Side-chain edits in a minibinder against an archaeal Brix domain protein

A phenylalanine, sharing a helix with nearby glutamates, marks the binding site on the probable Brix domain-containing ribosomal biogenesis protein of a Thermoproteota archaeon. The binder is a helical chain of 65 residues. All structures, and the effects of all edits, are computed rather than measured.

Target sequence: MILITTSRRPTQRIRSFIKDLARSIPNAVKRNRGKASTEDLCIEAVARGLPRVLIVERWKGNPGMLRFILAAPRLCEQIRTAFILKGITLSREIGLKSRRKTDKRELIIAAPSNAGKESQTLCEELAFCLGEHIAVEHINISRKPEGYEEYSVLALTAWNQGWKFTFYDGETWDETGPRFTIKGVWTFGKA

Starting binder: MTYIELIELVLENPELKEAVRNGFSSEADFAKDFKQFAAENGLEGRFADGQAKAAAKQLVDVAER

This is the structural model for those sequences.
Amino acid sequence: MILITTSRRPTQRIRSFIKDLARSIPNAVKRNRGKASTEDLCIEAVARGLPRVLIVERWKGNPGMLRFILAAPRLCEQIRTAFILKGITLSREIGLKSRRKTDKRELIIAAPSNAGKESQTLCEELAFCLGEHIAVEHINISRKPEGYEEYSVLALTAWNQGWKFTFYDGETWDETGPRFTIKGVWTFGKA
Amino acid sequence: MTYIELIELVLENPELKEAVRNGFSSEADFAKDFKQFAAENGLEGRFADGQAKAAAKQLVDVAER
């Protein structure tokens, strides 16, 4: 699904965040940035059959932006939509005991029906950035929904002071983390 | 076909590039235009309106290469 890495010279907090993301996102591969160029990342993503790259950008030692690349054999293109982060919570900071990579094959995004059109649009843009055919579902997340046992669920949990997300295992409805809050959308211009 | 396969098809086909450049003329219509273009070219899956609009924007960028 997606290759997940950092900007160059990441902090340990950023390294932990991409490790947590790769554990909760089905078919995700964590890749240490090192000296890799954007082109190097696209070549690796294509070789692994991964149509997306996520780069977690640094801002003053914190995760500051989620930006995405569309990767194909003859294409390495920045996706115009990026997400500015307000903050994160690591899975260990939520108090999660054991952190194994998800055994779910698919990701869905849960956007509660009462979150409004702006939240719906943000979830749909995030779905496009994360993968090929990620569904956005209008479900009540306060209890285990039926029919999502085969999914890892990226759930929108709050939208008053930014858009707060976490992951749930669709089979157990246990929170897997990490949590992250988007405060805004950034749009890259054409080169 | 997948979205990546559609992108590759457009990248390698000057006639499809021209169809995208001519057919995606107003961002207000991108979700509808993309769904139609996707159906005409055999793209599998369903896109919500925001997904379709984001996919259309990226497709237009590819067509201008």
């Amino acid at each position: 699904m997606i290759l997940i890495t950092t900007s160059r010279r990441p902090t340990q907090r950023i390294r932990s965040f991409i490790k947590d993301l790769a554990r909760s996102i089905p078919n995700a591969v964590k890749r240490n940035r090192g000296k890799a160029s954007t082109e190097d990342l696209c070549i690796e993503a294509v070789a692994r059959g991964l149509p997306r790259v996520l780069i977690v950008e640094r801002w003053k030692g914190n995760p500051g932006m989620l930006r995405f690349i569309l990767a194909a054999p003859r294409l390495c293109e920045q996706i115009r939509t990026a997400f500015i982060l307000k903050g994160i919570t690591l899975s260990r900071e939520i108090g999660l005991k054991s952190r194994r990579k998800t055994d779910k094959r698919e990701l869905i995004i849960a956007a509660p029906s009462n979150a409004g059109k702006e939240s719906q649009t943000l979830c749909e843009e995030l779905a496009f950035c994360l993968g090929e055919h990620i569904a956005v579902e209008h479900i009540n997340i306060s209890r285990k929904p039926e029919g999502y046992e085969e999914y890892s669920v990226l759930a929108l949990t709050a939208w008053n002071q930014g858009w707060k997300f976490t992951f749930y295992d669709g089979e157990t409805w246990d929170e897997t983390g990490p949590r992250f809050t988007i405060k805004g959308v950034w749009t890259f211009g054409k080169a | 076909m997948t979205y990546i396969e559609l992108i590759e098809l457009v990248l390698e086909n000057p006639e499809l590039k021209e169809a995208v450049r001519n057919g995606f003329s107003s961002e207000a219509d991108f979700a509808k235009d993309f769904k139609q273009f996707a159906a005409e070219n055999g793209l599998e899956g369903r896109f919500a309106d925001g997904q379709a609009k984001a996919a259309a924007k990226q497709l237009v960028d590819v067509a201008e290469r």

Below, P51, R52 and residues numbered 70 or higher belong to the target, and all others to the binder. The binder's first helix lies along L70 to R74, with Y3 and I4 hydrogen bonding to E132 through the backbone. Its fourth helix covers the target's phenylalanine, F128, with A54, A55 and Q58, and reaches R80 with D61. The starting design is the initial running best.

Predicted affinity class for E8Q, E44D and Q51A: compromised. Q8 trades packing on A72 and P73 for a hydrogen bond to the P73 backbone, while D44 stays peripheral. A51 is too short to keep the glutamine's packing on E124 and A127 or its hydrogen bond to the I134 backbone, a plausible cause that this variant does not isolate.

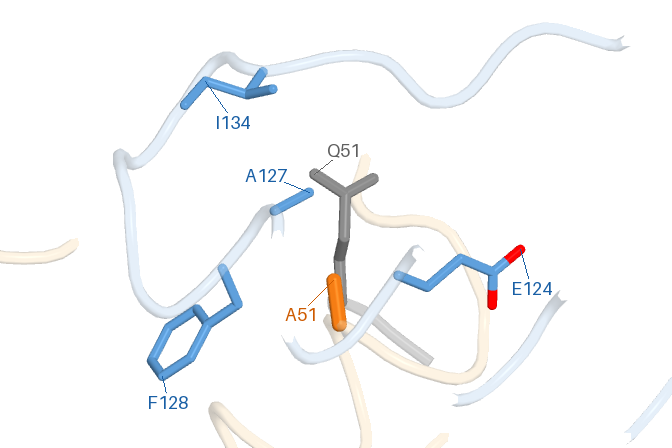
Q51A near target E124, A127, F128 and I134, with the old side chain gray, the new one orange and target residues blue. These views use one predicted model apiece and draw its polar contacts as dashes; some don't hold up in repeat predictions, and the text doesn't count them.

The set I7L, E8M and Q51D is predicted to underperform the running best by a wide margin. No reliable bound structure emerges, so only the former contacts are known: I7 on L70, E8 on A72 and P73, and Q51 beside E124. Aspartate at 51 may be repelled by that glutamate.

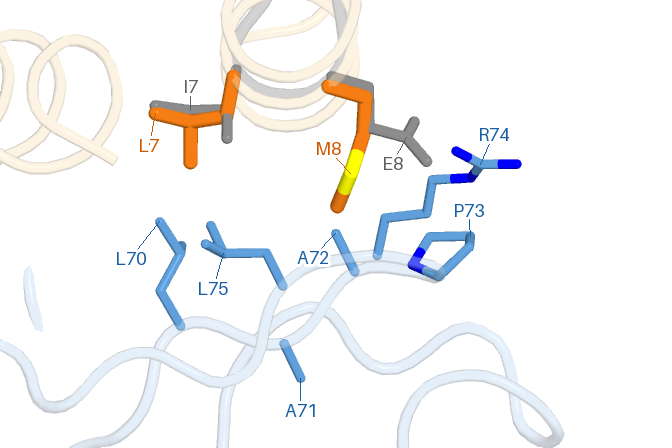
E8M and I7L, laid onto the earlier pose, near target L70 to L75.

After E8D, G45M and A54E, the predicted affinity for the target is much lower, and the binder's placement is uncertain. D8 shortens a side chain that rested on A72 and P73, and M45 enlarges a loop residue near H133. E54 would set a charge against the F128 ring, probably an unfavorable pairing.

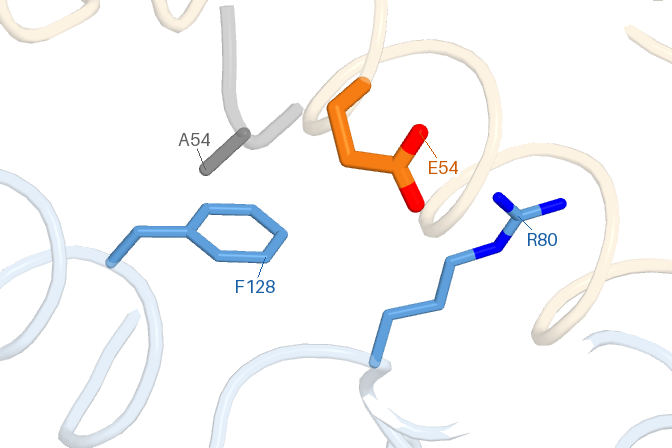
A54E, laid onto the earlier pose, near target R80 and F128.

For E8L, L11F and A55R, the predicted outcome is a large loss of affinity, with no dependable model of the complex. The first two edits make the helix facing A72 to R74 more hydrophobic. The third puts a long, charged side chain where alanine met F128 and may crowd it.

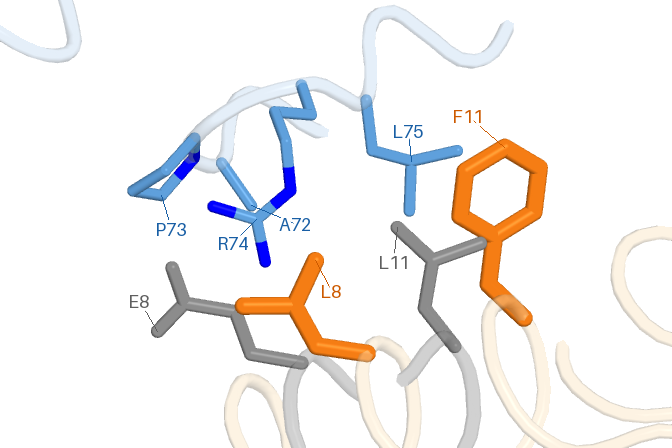
E8L and L11F near target A72, P73, R74 and L75.

Predicted affinity class for Q51E, A54H and R65E: severely compromised. The binding mode is unresolved. H54 brings a polar ring to F128, while the glutamates would face like charges, at E124 for position 51 and at E77, formerly a salt-bridge partner, for position 65.

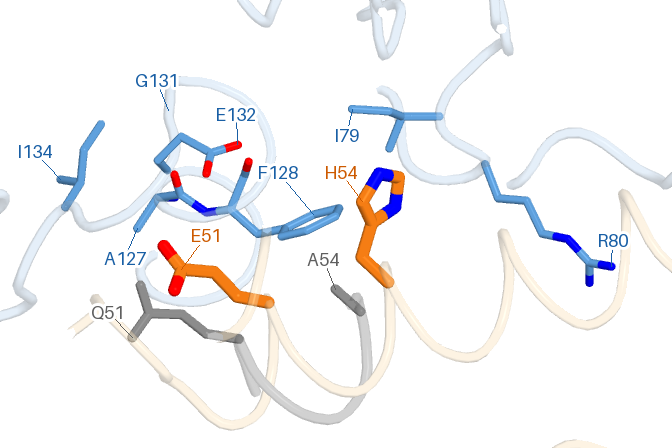
Q51E and A54H, laid onto the earlier pose, near target residues including A127, F128 and I134.

The set D49E, Q58R and D61E is predicted to fall far below the running best, and it yields no trustworthy complex. The acidic edits preserve charge but add length. Q58 had packed on I79 and F128 and hydrogen bonded to the Q78 backbone, a niche close to R80 that may not accept arginine.

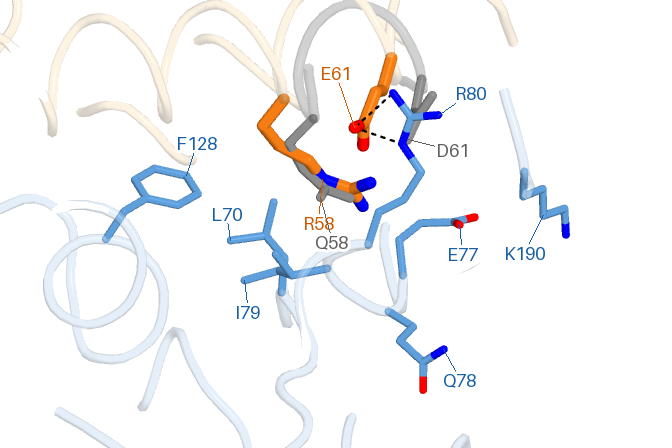
Q58R and D61E near target residues including Q78, I79, R80 and F128.

After E44S, Q51L and A55M, the predicted affinity is much lower. S44 loses a marginal contact with H133. L51 and M55 both pack on F128, but leucine cannot hydrogen bond to I134, and binder L11, F47 and R65 lose packing elsewhere. Extra hydrophobic bulk at these positions apparently fails to compensate.

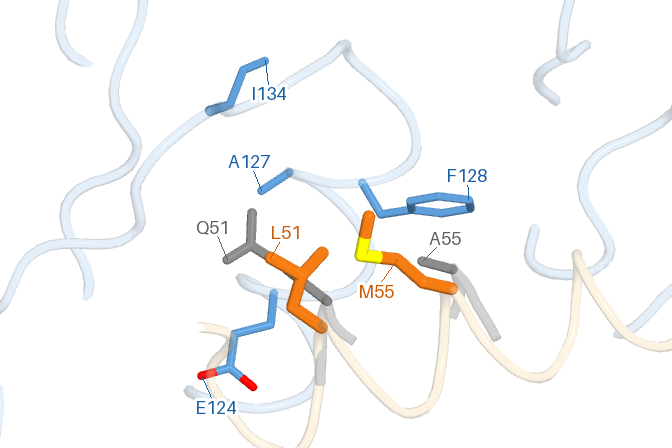
Q51L and A55M near target E124, A127, F128 and I134.

For L11M, F47N and R65L, the predicted outcome is a large loss of affinity. M11 moves from R74 to L75. N47 gives up the phenylalanine's packing on H133, and L65 loses both L75 and the salt bridge to E77. New salt bridges, from binder E27 to R80 and K57 to E125, seem not to offset this.

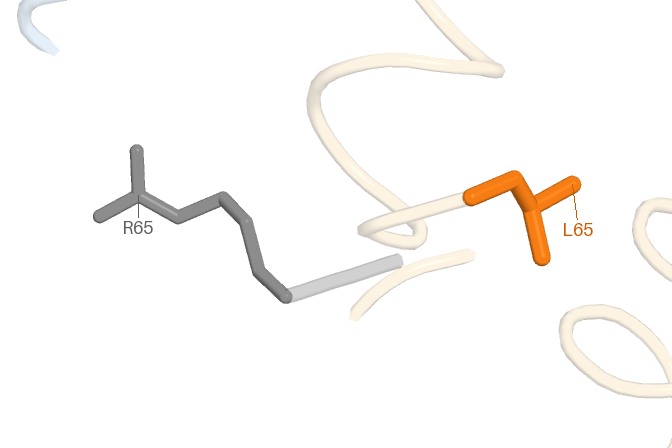
R65L, with the old binder laid onto the new pose and no target residue close enough to draw.

Predicted affinity class for I7L: improved. Where isoleucine packed on L70, leucine packs on L75, perhaps because branching farther from the backbone suits this hydrophobic patch. Binder Q58 gains a hydrogen bond to the R80 backbone and D61 no longer sits close to the like-charged E77, although R65 leaves L75. This variant becomes the running best, and it suggests that E8M or Q51D caused the earlier loss involving I7L.

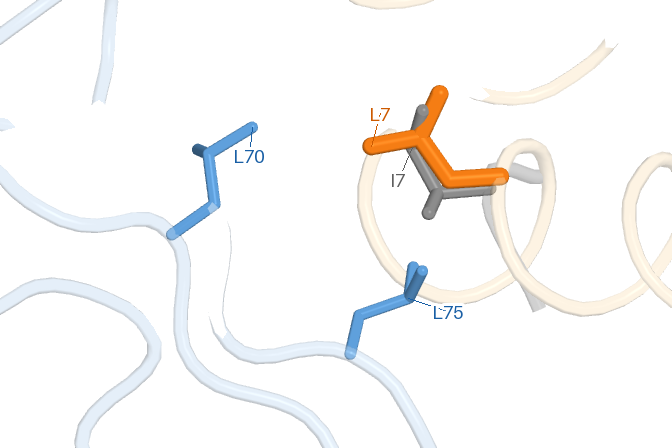
I7L near target L70 and L75.

N22T is predicted to roughly match the running best. Neither asparagine nor threonine at this second-helix position makes lasting contact with the target, and the edit is not kept.

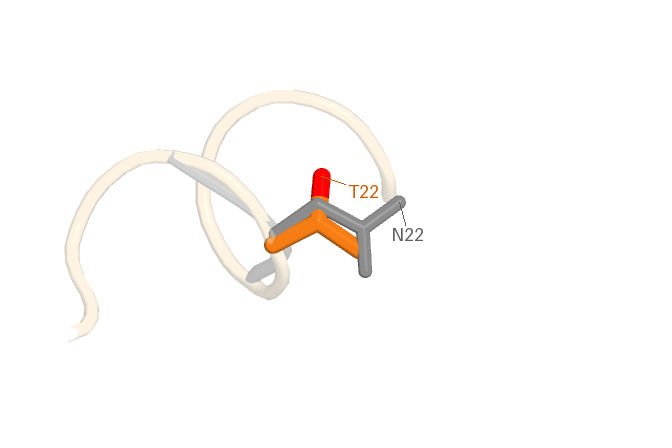
N22T, with no target residue close enough to draw.

After Y3F, L11A and A54L, the predicted affinity is about the same. F3 keeps the tyrosine's contacts with F128 and E132 but leaves L70. L54 extends beyond F128 to I79, T81 and E125, whereas A11 loses R74 and only grazes L75. Gain and loss may cancel, and the running best stands.

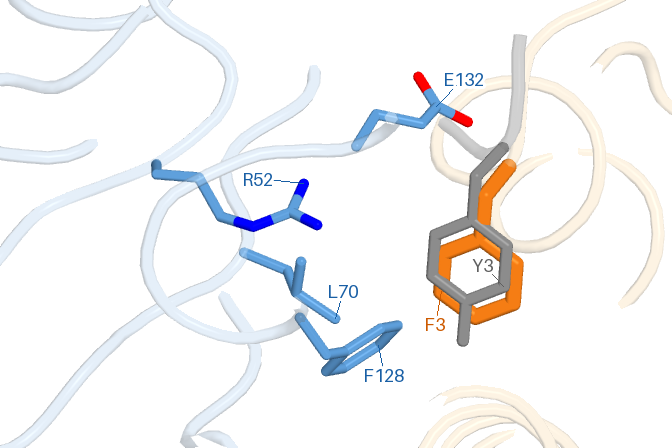
Y3F near target R52, L70, F128 and E132.

For E8R, D33E and A54E, the predicted outcome is a large loss of affinity, without a credible bound structure. Position 33 lies off the interface. E8 had packed on A72 and P73 and hydrogen bonded to the backbone of R74, whose charge could repel R8. E54 again brings an acid to F128.

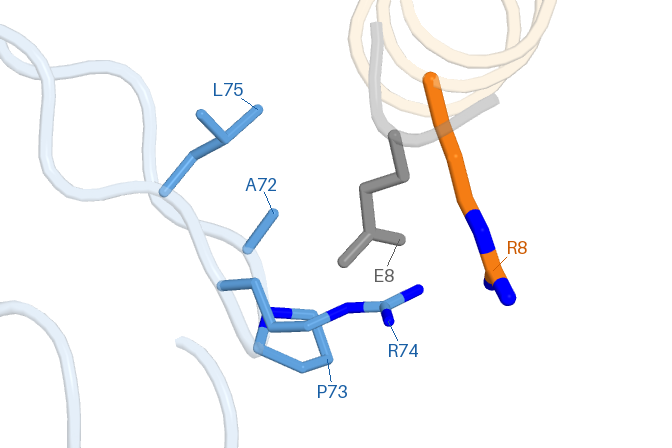
E8R, laid onto the earlier pose, near target A72, P73, R74 and L75.

Predicted affinity class for L11A, A55G and D61S: severely compromised. Each edit shrinks a contact residue. A11 again loses its packing on R74 and L75, G55 scarcely reaches F128, and S61 touches R80 without the aspartate's salt bridge. Binder Q58 also leaves F128, and glycine may loosen the helix.

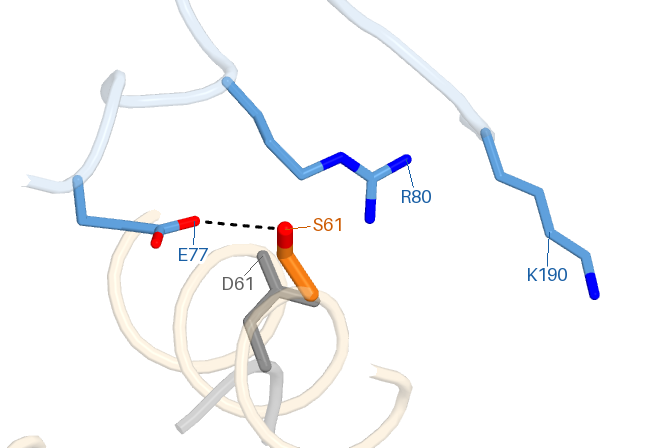
D61S near target E77, R80 and K190.

The set Y3F, G45Y and A54L is predicted to outperform the running best. F3 again holds F128 and E132, and L54 again spans I79, T81, E125 and F128. Y45 packs on E132 and H133, which glycine left largely uncovered, and neighboring F47 gains F128 and E132. Relative to the earlier variant with F3 and L54, this one both adds Y45 and retains L11, so either could explain the difference. All three edits are carried forward.

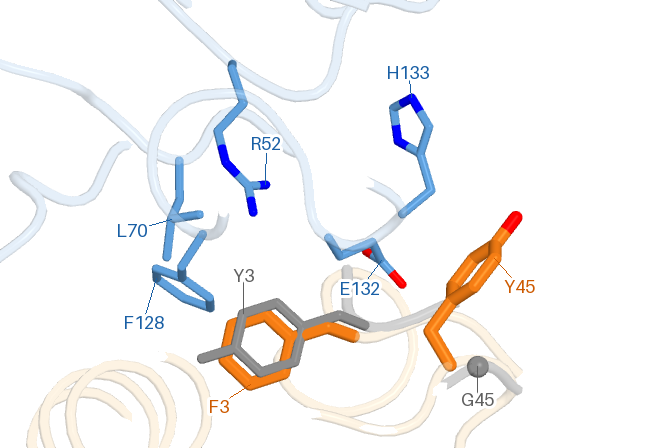
Y3F and G45Y near target R52, L70, F128, E132 and H133.

After K57N, the predicted affinity is much lower. Lysine only brushed R80 and asparagine packs on it, so the local contacts do not explain the drop. Farther away, new contacts form, but binder F3 and Y45 lose packing on E132 and E8 loses its hydrogen bond to R74. The lysine's charge or helix preference may help hold the binder in position.

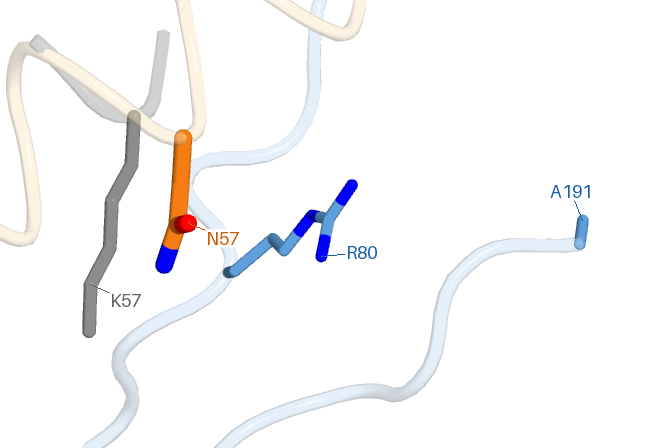
K57N near target R80 and A191.

For T2H, L54I and K57L, the predicted outcome is a loss of affinity. H2 and L57 remain at the margins, near E132 and R80 respectively. I54 keeps T81, E125 and F128 but misses I79, and binder L11 leaves L75. Poorer filling by isoleucine and removal of the lysine are both possible causes.

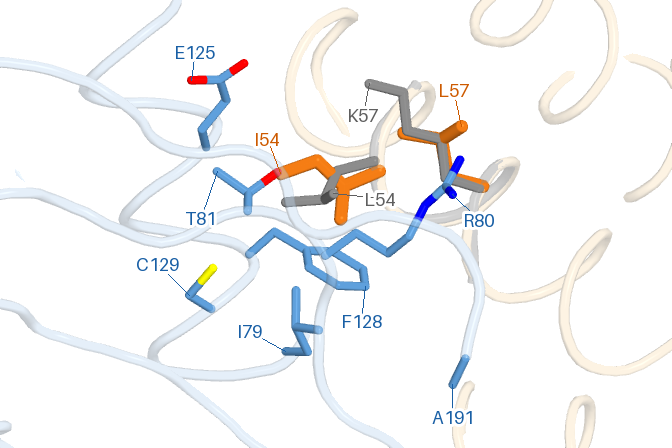
L54I and K57L near target residues including I79, R80, T81, E125 and F128.

Predicted affinity class for F3L, Q51E and Q58E: severely compromised. The complex cannot be modelled reliably. L3 removes the ring that lay on F128 and E132. The glutamines had hydrogen bonded to the target backbone, Q51 at I134 and Q58 at Q78 and R80, and glutamate would add charge there while removing a hydrogen-bond donor.

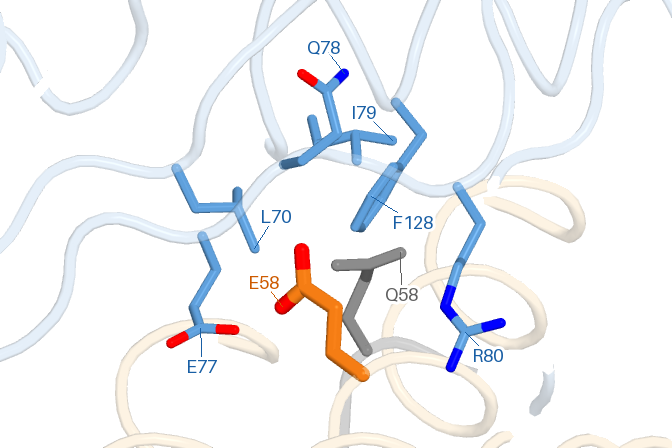
Q58E, laid onto the earlier pose, near target residues including Q78, I79, R80 and F128.

The set F3Y, K57G and D61S is predicted to trail the running best by far, with no convincing bound arrangement. Earlier designs accommodated tyrosine at 3, so the likelier causes are glycine replacing the fourth helix's lysine and serine removing the charge that paired with R80.

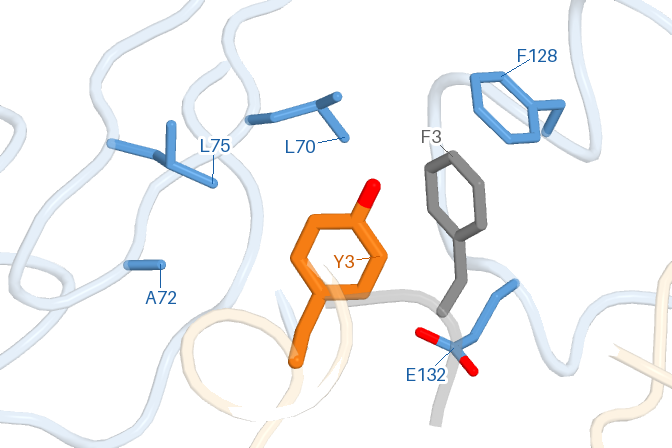
F3Y, laid onto the earlier pose, near target L70, A72, L75, F128 and E132.

The best design overall carries Y3F, I7L, G45Y and A54L. Its predicted affinity is far above that of the start, and its interface is modelled with confidence.

Final binder: MTFIELLELVLENPELKEAVRNGFSSEADFAKDFKQFAAENGLEYRFADGQAKLAAKQLVDVAER

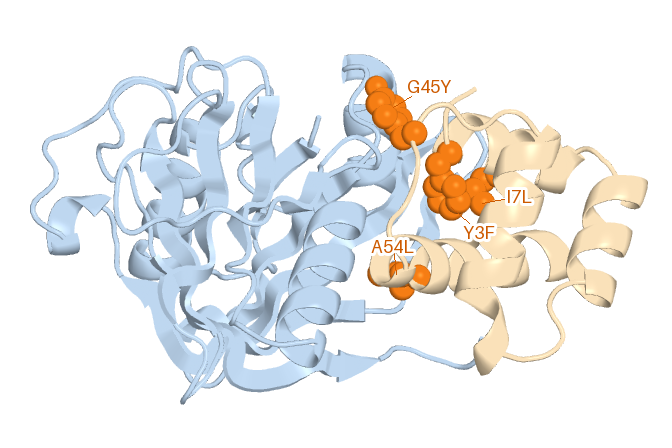
The final complex, with the target pale blue, the binder pale orange and side chains that differ from the start as orange spheres.

For this target, the predictions favor close, uncharged packing around F128: aromatic rings at binder positions 3 and 47, leucine at 54 and a small alanine at 55. Along the target's L70 to L75 stretch they favor I4, L11 and especially L7, the only gain traced to a single edit. Tyrosine at 45 covers E132 and H133. Glutamines at 51 and 58 and glutamate at 8 hydrogen bond to the target backbone, while E12, D61 and R65 pair with R74, R80 and E77 respectively. K57 is worth keeping despite its sparse contacts.

The predictions disfavor acids at 51, 54 and 58, either bulk or glycine at 55, and replacements that remove the salt bridges at 61 and 65. These edits appear only in combinations, so each individual penalty remains an inference.